User: What surface does this 69-residue minibinder cover on its target, bacterial 2-dehydro-3-deoxy-D-gluconate 5-dehydrogenase?

Target: MAEYGRIDVLINNAGTWRGDDAEKVTTEDWKEVIDVNLTGPFIVSREVGKVMLRQGKGSIINIGSMSGMIVNTPQTQCAYNASKGGLIMLTKSMATEWATRGVRVNCLCPGYMRTEMSEDRYRRRDPAIERWFSMTPMGRSGVTDELMGAAVYLASDASSFVTGTTLLVDGGYTAW

Starting binder: MEDVKRGFEASQRLMQLSGIKQASLLYNLEKKKPVLIYRDGDELKVRVFDNVDEFVEAVNEIIEEKRRQ

Folding the sequences together gives this model.
């Protein structure tokens, strides 16, 4: 890691999910979700951040979730939500600590996304899908391409005055 | 910035299609060499690539490998 030389952009993409009612979540499942979704990004950001601080410039983008800001329904997923909420605050902490040393840290927070993995559910119009549509002001889920502009924006000097933010790409889900 | 876009796209596919739950993507914008850090089971693996094309190809190979399992 330290042998790589200059690092300009880091994207931390982590998202394991273990859903259950809060009283049924095992400690083991809880720990796994926290370890993958929060501890992992922390470790990588810490090590890459050391390089970026030495350079005096860098951009870290943590892939969060609207679930870090609001509680989804009807599924129950307290560990996932906690991990994504923690990631938002970790982003803000590192951003404020590193701001005067040229390193920006931001969180890109997707809403419901139509992906290759979920495509069949969308084609069938699964009841959960219809509920997501009704709770999303734009009336649909996003597609992967709709995240790319936000990632490029946060990675580039176009966002040079942006640090510590949560950029929601959620079709307005969290605005209601 | 096209390399960042393509790399992020590939990392999204990796997470969605391979069962890998943690992937970090590093870029050197000057040399255009991506690095992938990912968790495979309990092990963190680090792969350095000469360019984004090699990164995308490696992602596709990992996806195919995981599908066979």
């Amino acid at each position: 890691m330290a042998e790589y030389g200059r690092i300009d952009v880091l994207i931390n993409n982590a998202g394991t999910w273990r859903g259950d009612d809060a009283e049924k979540v095992t400690t083991e499942d809880w720990k796994e979700v926290i370890d993958v979704n929060l501890t992992g990004p922390f470790i990588v950001s810490r090590e890459v951040g050391k390089v970026m601080l030495r350079q005096g410039k860098g951009s870290i983008i943590n892939i969060g979730s609207m679930s870090g800001m609001i509680v989804n329904t009807p599924q129950t997923q307290c560990a996932y939500n906690a991990s994504k909420g923690g990631l938002i605050m970790l982003t803000k902490s590192m951003a404020t600590e590193w701001a005067t040393r040229g390193v920006r840290v931001n969180c890109l927070c997707p809403g419901y996304m139509r992906t290759e993995m979920s495509e069949d559910r969308y084609r069938r119009r699964d009841p959960a899908i219809e509920r997501w549509f009704s709770m999303t002001p734009m009336g649909r889920s996003g597609v992967t391409d709709e995240l790319m502009g936000a990632a490029v924006y946060l990675a580039s000097d176009a966002s040079s005055f942006v640090t510590g933010t949560t950029l929601l790409v959620d079709g307005g889900y969290t605005a209601w | 910035m096209e390399d960042v876009k393509r790399g992020f796209e590939a990392s999204q596919r990796l997470m969605q299609l391979s069962g890998i739950k943690q992937a970090s993507l590093l870029y050197n914008l000057e040399k255009k060499k991506p690095v992938l850090i990912y968790r495979d089971g309990d092990e963190l693996k680090v792969r350095v690539f000469d360019n984004v094309d090699e990164f995308v190809e490696a992602v596709n190979e990992i996806i195919e490998e995981k599908r066979r399992q």

Reply: It covers the target's Asp8–Ala14 strand and neighboring helices and loops. The binder's first strand pairs with that strand, while its first helix lies across a hydrophobic patch around target Met148 and reaches target Thr115 and Glu116. All structures and binding effects here are computed predictions, not experimental findings.

User: Binder Gln22 rests against target Ala14. What is the expected outcome of p.Gln22Gly?

Reply: Probably diminished binding, with no reliable pose. Glycine removes the side chain and may make the start of the pairing strand too flexible.

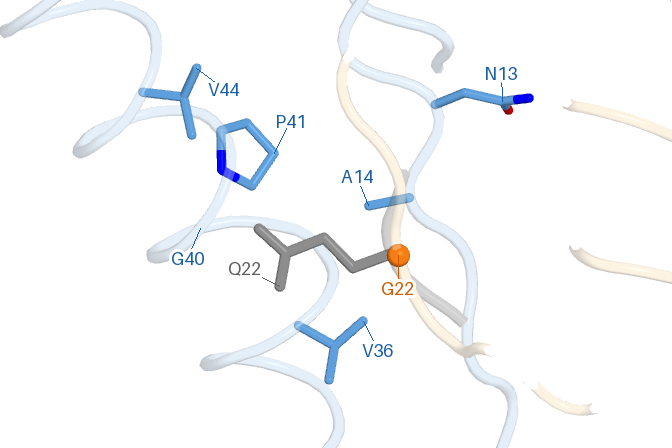
The p.Gln22Gly site near target Asn13, Ala14 and Gly40, with the old side chain gray, the new orange and target residues blue. Each close-up shows one of several predicted models, with close polar atoms joined by dashes; the text goes by what most predictions agree on, which may be fewer bonds.

User: Should I prioritize p.Tyr27His/p.Leu29Lys/p.Arg39Tyr? Binder Tyr27 and Leu29 hydrogen-bond through their backbones to target Asp8 and touch Val9; binder Arg39 forms a salt bridge with target Asp35.

Reply: No, predicted binding falls sharply. No dependable pose emerges, and the blame cannot be divided among the mutations.

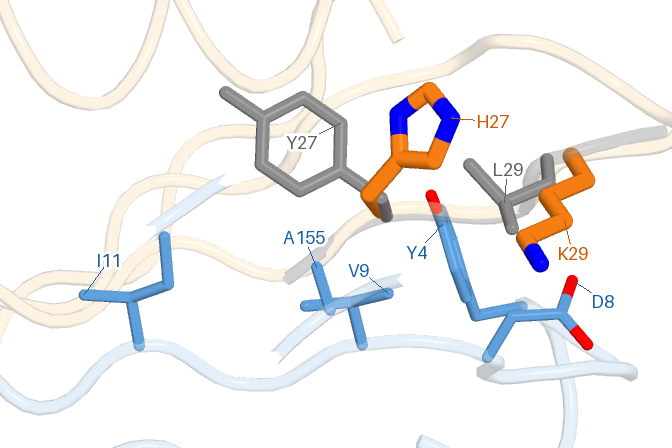
The p.Tyr27His/p.Leu29Lys sites with target Asp8, Val9 and Ile11.

User: In the model, does p.Tyr27Arg, replacing the ring against target Val9, tighten or loosen the complex?

Reply: It loosens the modelled complex and leaves the pose uncertain. A flexible, charged chain probably covers valine less well than an aromatic ring.

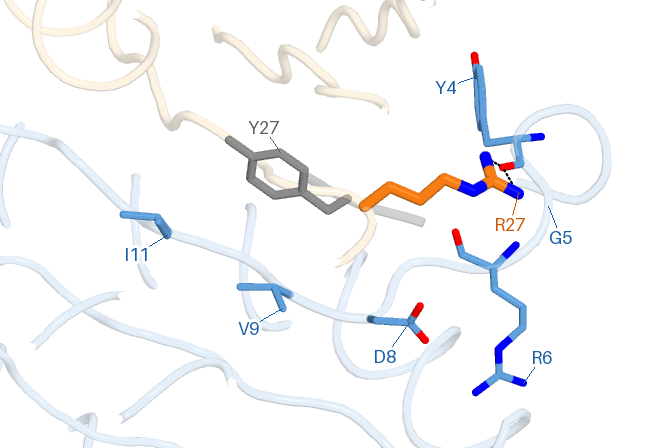
The p.Tyr27Arg site with target Asp8, Val9 and Ile11.

User: Binder Ser24 hydrogen-bonds to target Asn12. Does p.Ser24Asp/p.Tyr27Arg improve affinity?

Reply: No, predicted affinity drops steeply, again without a trustworthy pose. The loss exceeds that from arginine alone, suggesting that aspartate's charge suits the strand interface poorly.

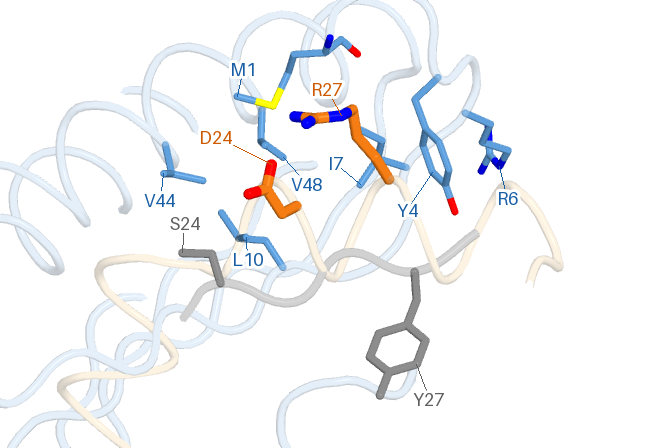
The p.Ser24Asp/p.Tyr27Arg variant laid onto the earlier pose, with target Ile7, Leu10 and Val44.

User: Binder Met1 lies against target Val152, Ala155 and Ser156. What should I expect from p.Met1Ala?

Reply: Probably weaker binding. The pose is unresolved, but alanine may be too short to cover that patch.

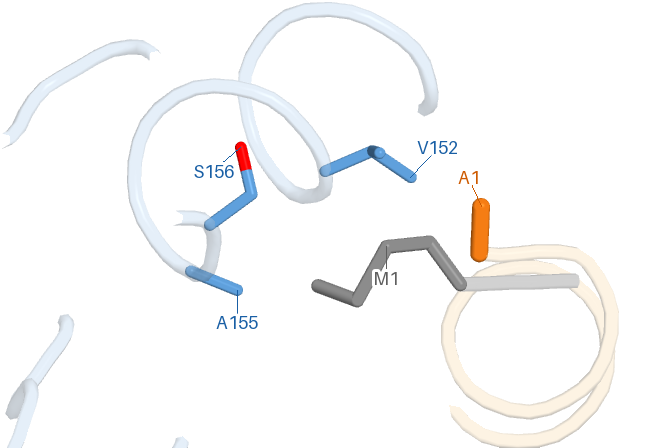
The p.Met1Ala site with target Val152, Ala155 and Ser156.

User: Should I prioritize p.Met1Ile at the same patch?

Reply: No, predicted binding falls greatly, with no convincing pose. Since isoleucine is also hydrophobic, methionine's unbranched reach may be what matters.

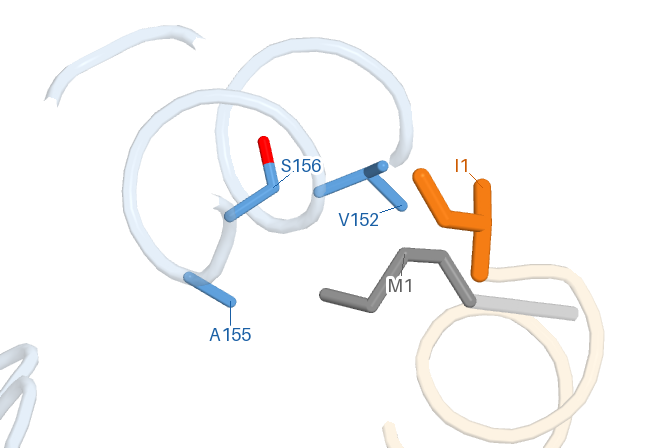
The p.Met1Ile site with target Val152, Ala155 and Ser156.

User: Binder Met15 touches target Asn13 and Ala14. Does p.Met15His/p.Tyr27Ala, which also replaces the ring on target Val9, tighten or loosen the complex?

Reply: It loosens the modelled complex, leaving no clear pose. Either mutation could cost nonpolar packing.

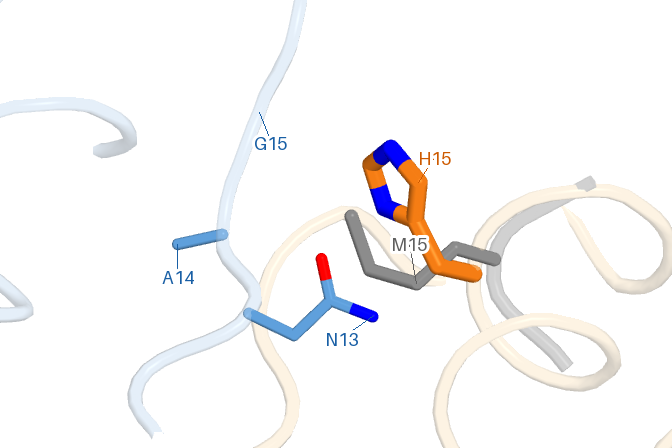
The p.Met15His site with target Asn13, Ala14 and Gly15.

User: Binder Leu25 pairs backbone to backbone with target Ile11. Does p.Leu25Ile improve affinity?

Reply: Yes, predicted affinity improves, making this the current lead. The pairing persists, and binder Tyr27 now also touches target Ile11. Isoleucine branches at its beta carbon, which favors strands and may steady this one.

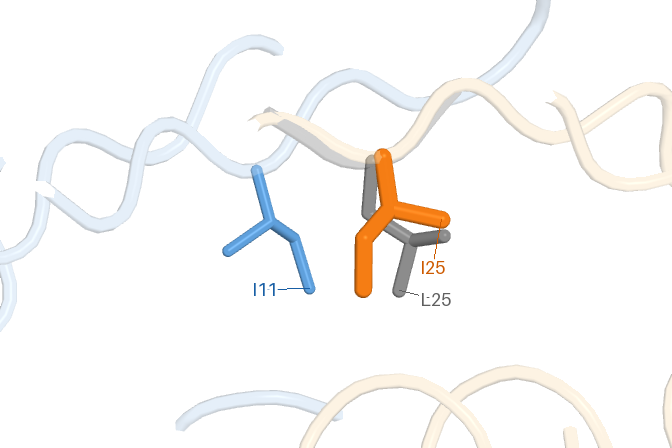
The p.Leu25Ile site with target Ile11.

User: Binder Gln16 contacts target Thr115, and binder Val48 contacts target Tyr4. What is expected of p.Gln16Glu/p.Val48Glu?

Reply: Probably improved binding, so both mutations enter the current lead. Glu16 hydrogen-bonds to target Thr115 and the Met117 backbone, while Glu48 makes no lasting target contact and binder Leu17 leaves target Glu116. The new bonds plausibly explain the gain, though neither mutation is tried alone.

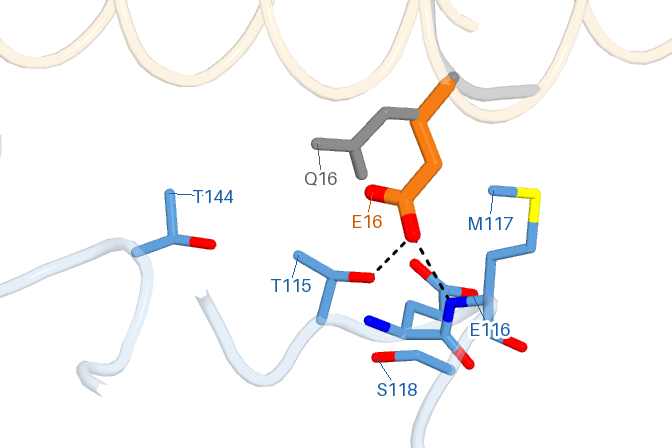
The p.Gln16Glu site with target Thr115, Glu116 and Met117.

User: Should I prioritize p.Met15Val/p.Leu29Arg? Binder Met15 meets target Asn13 and Ala14, and binder Leu29 meets target Asp8 and Val9.

Reply: No, predicted binding falls. Val15 loses target Ala14. Arg29 gains a hydrogen bond to the target's Ala155 backbone, but loses Val9 and approaches the similarly charged Lys57. Either mutation could be responsible.

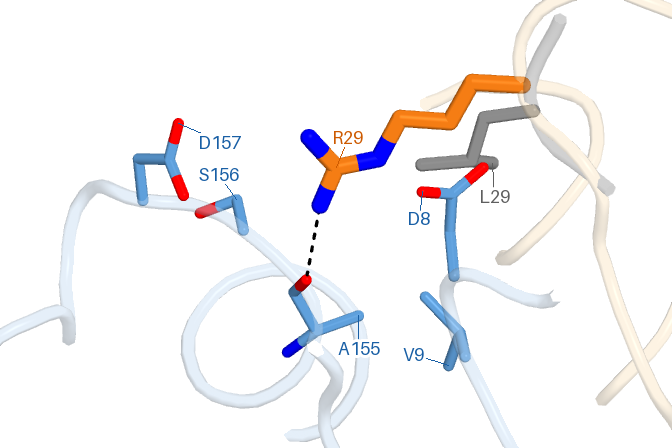
The p.Leu29Arg site with target Asp8, Val9 and Ala155.

User: Does p.Leu29Arg alone tighten or loosen the complex?

Reply: It loosens the modelled complex. Arginine again keeps the backbone bond to target Asp8 and reaches Ala155, but gives up Val9. Repulsion from target Lys57 may outweigh the added bond.

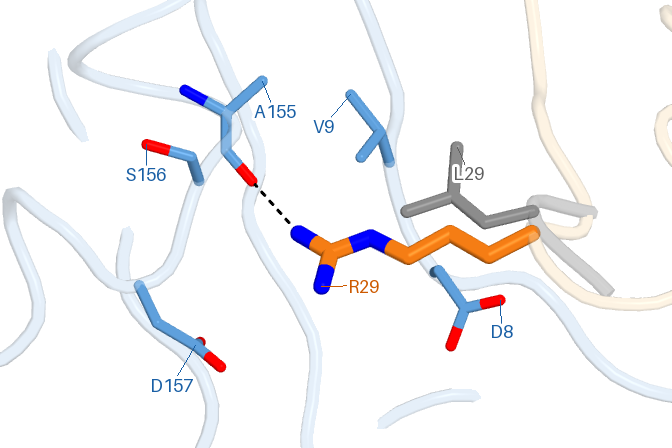
The p.Leu29Arg site with target Asp8, Val9 and Ala155.

User: Binder Ala23 pairs with the backbone of target Asn13. Does p.Ala23Gly improve affinity?

Reply: No, predicted affinity drops sharply. The pairing survives, so it does not explain the loss; glycine's flexibility may make the strand costlier to order.

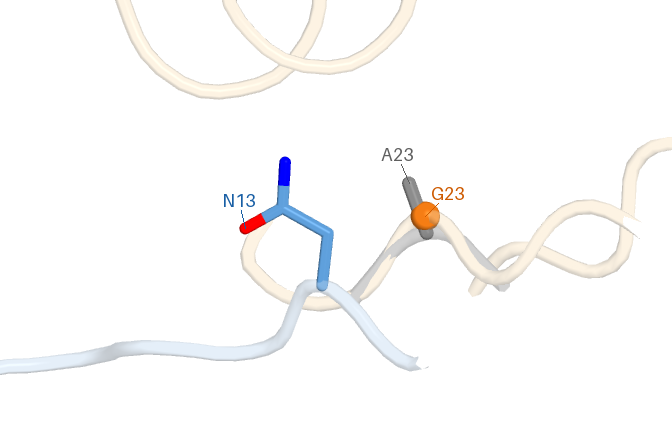
The p.Ala23Gly site with target Asn13.

User: What is the expected outcome of p.Gln12Tyr/p.Ile25Val/p.Ile37Tyr? Binder Gln12 hydrogen-bonds to target Asn13, Ile25 pairs with target Ile11, and Ile37 touches target Val44.

Reply: Probably improved binding, and this variant becomes the current lead. Tyr12 trades the hydrogen bond for packing against target Thr144 and Leu147, and Val25 keeps the pairing. Tyr37 has no stable target contact, while binder Ser24 now touches target Val44. Tyr12's packing may help, but no mutation is isolated.

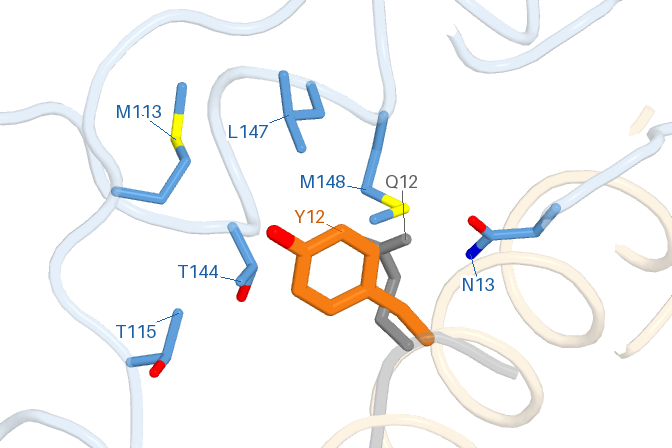
The p.Gln12Tyr site with target Asn13, Thr144 and Leu147.

User: Binder Phe8 nestles among target Ile11, Ile63, Leu108, Leu147, Met148 and Ala151, and binder Met15 still touches target Asn13 and Ala14. Should I prioritize p.Phe8Met/p.Met15His?

Reply: No, predicted binding falls greatly. Met8 loses target Ile63, Leu108 and Leu147, while His15 leaves target Asn13 and hydrogen-bonds to the Gly15 backbone. An underfilled pocket is a likely cause, though histidine may contribute.

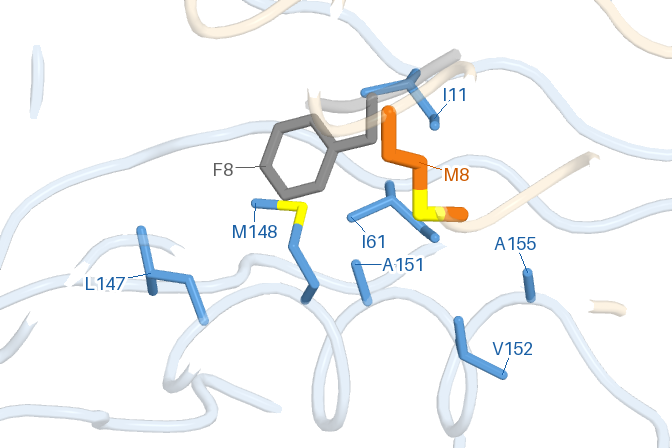
The p.Phe8Met site with target Ile11, Leu147, Met148 and Ala151.

User: On the current lead, where binder Ala23 still pairs with target Asn13, does p.Ala23Gly tighten or loosen the complex?

Reply: It loosens the modelled complex considerably. The contacts are unchanged, again suggesting a cost in strand flexibility.

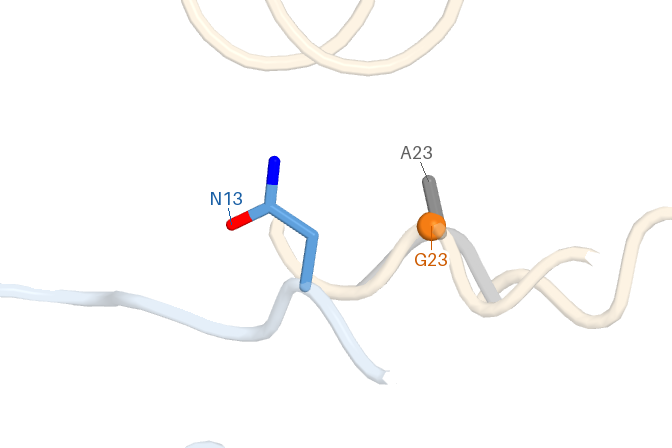
The p.Ala23Gly site with target Asn13.

User: Binder Leu29 now contacts only target Asp8. Does p.Leu29Arg improve affinity here?

Reply: No, predicted affinity drops steeply. Arginine keeps Asp8 but again sits near target Lys57, now without the Ala155 bond. With no Val9 contact to lose, repulsion is the more consistent explanation.

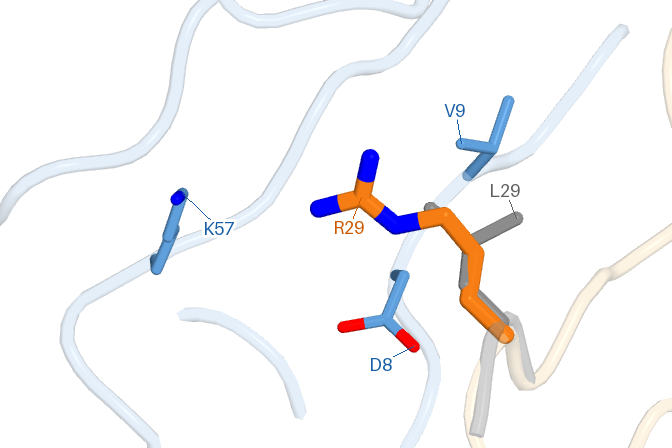
The p.Leu29Arg site with target Asp8, Val9 and Lys57.

User: What is expected of p.Glu16Asp/p.Asn28Asp/p.Leu29Pro? Binder Glu16 hydrogen-bonds to target Thr115, Asn28 to the target's Arg6 backbone, and Leu29 to target Asp8.

Reply: Probably much weaker binding. Asp16 adds bonds to the target backbone but nears the negative Glu116. Asp28 only grazes target Arg6, and Pro29, lacking an amide hydrogen, loses the Asp8 bond. Binder Tyr27 also loses its packing. The strand's end may be fraying, but the mutations' effects cannot be separated.

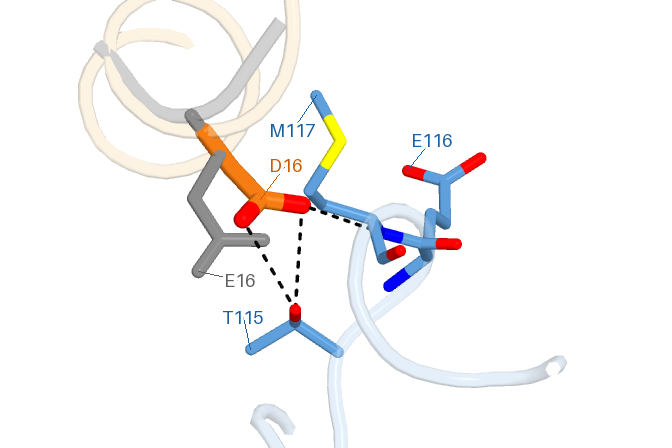
The p.Glu16Asp site with target Thr115, Glu116 and Met117.

User: Which design is best overall?

Reply: The one carrying p.Gln12Tyr/p.Gln16Glu/p.Leu25Val/p.Ile37Tyr/p.Val48Glu. It is predicted to bind far better than the starting binder, with a confidently modelled interface.

Final binder: MEDVKRGFEASYRLMELSGIKQASVLYNLEKKKPVLYYRDGDELKVREFDNVDEFVEAVNEIIEEKRRQ

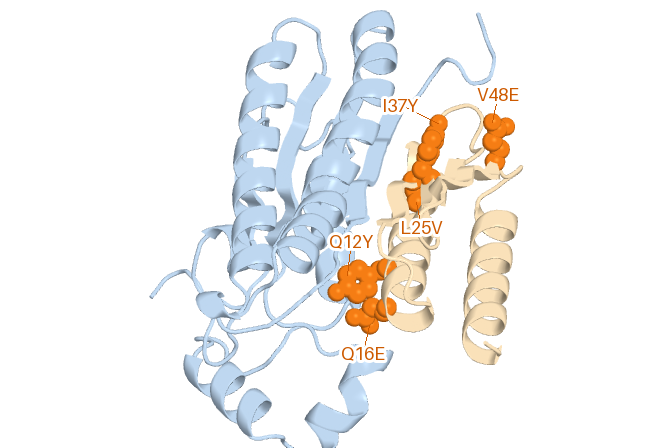
The final complex, with the target pale blue, the binder pale orange and side chains that differ from the start as orange spheres.

User: What does this target want from a binder?

Reply: The predictions favor an intact strand pairing through binder positions 23, 25 and 27, with alanine at 23, a beta-branched residue at 25 and tyrosine at 27 covering target Val9 and Ile11. Gln22, Ser24, Asn28 and Leu29 are worth retaining alongside.

In and before the first helix, they favor flexible methionine at binder position 1 and, on evidence from combined mutations, Phe8 filling the hydrophobic pocket, Tyr12 against target Leu147, Met15 against target Ala14, and Glu16 bonding to target Thr115. Any benefit from binder Tyr37 or Glu48 remains unclear.

They argue against glycine at binder positions 22 and 23, alanine or isoleucine at 1, arginine at 27, and arginine at 29 beside target Lys57. More tentatively, they disfavor aspartate at 24 and proline at 29.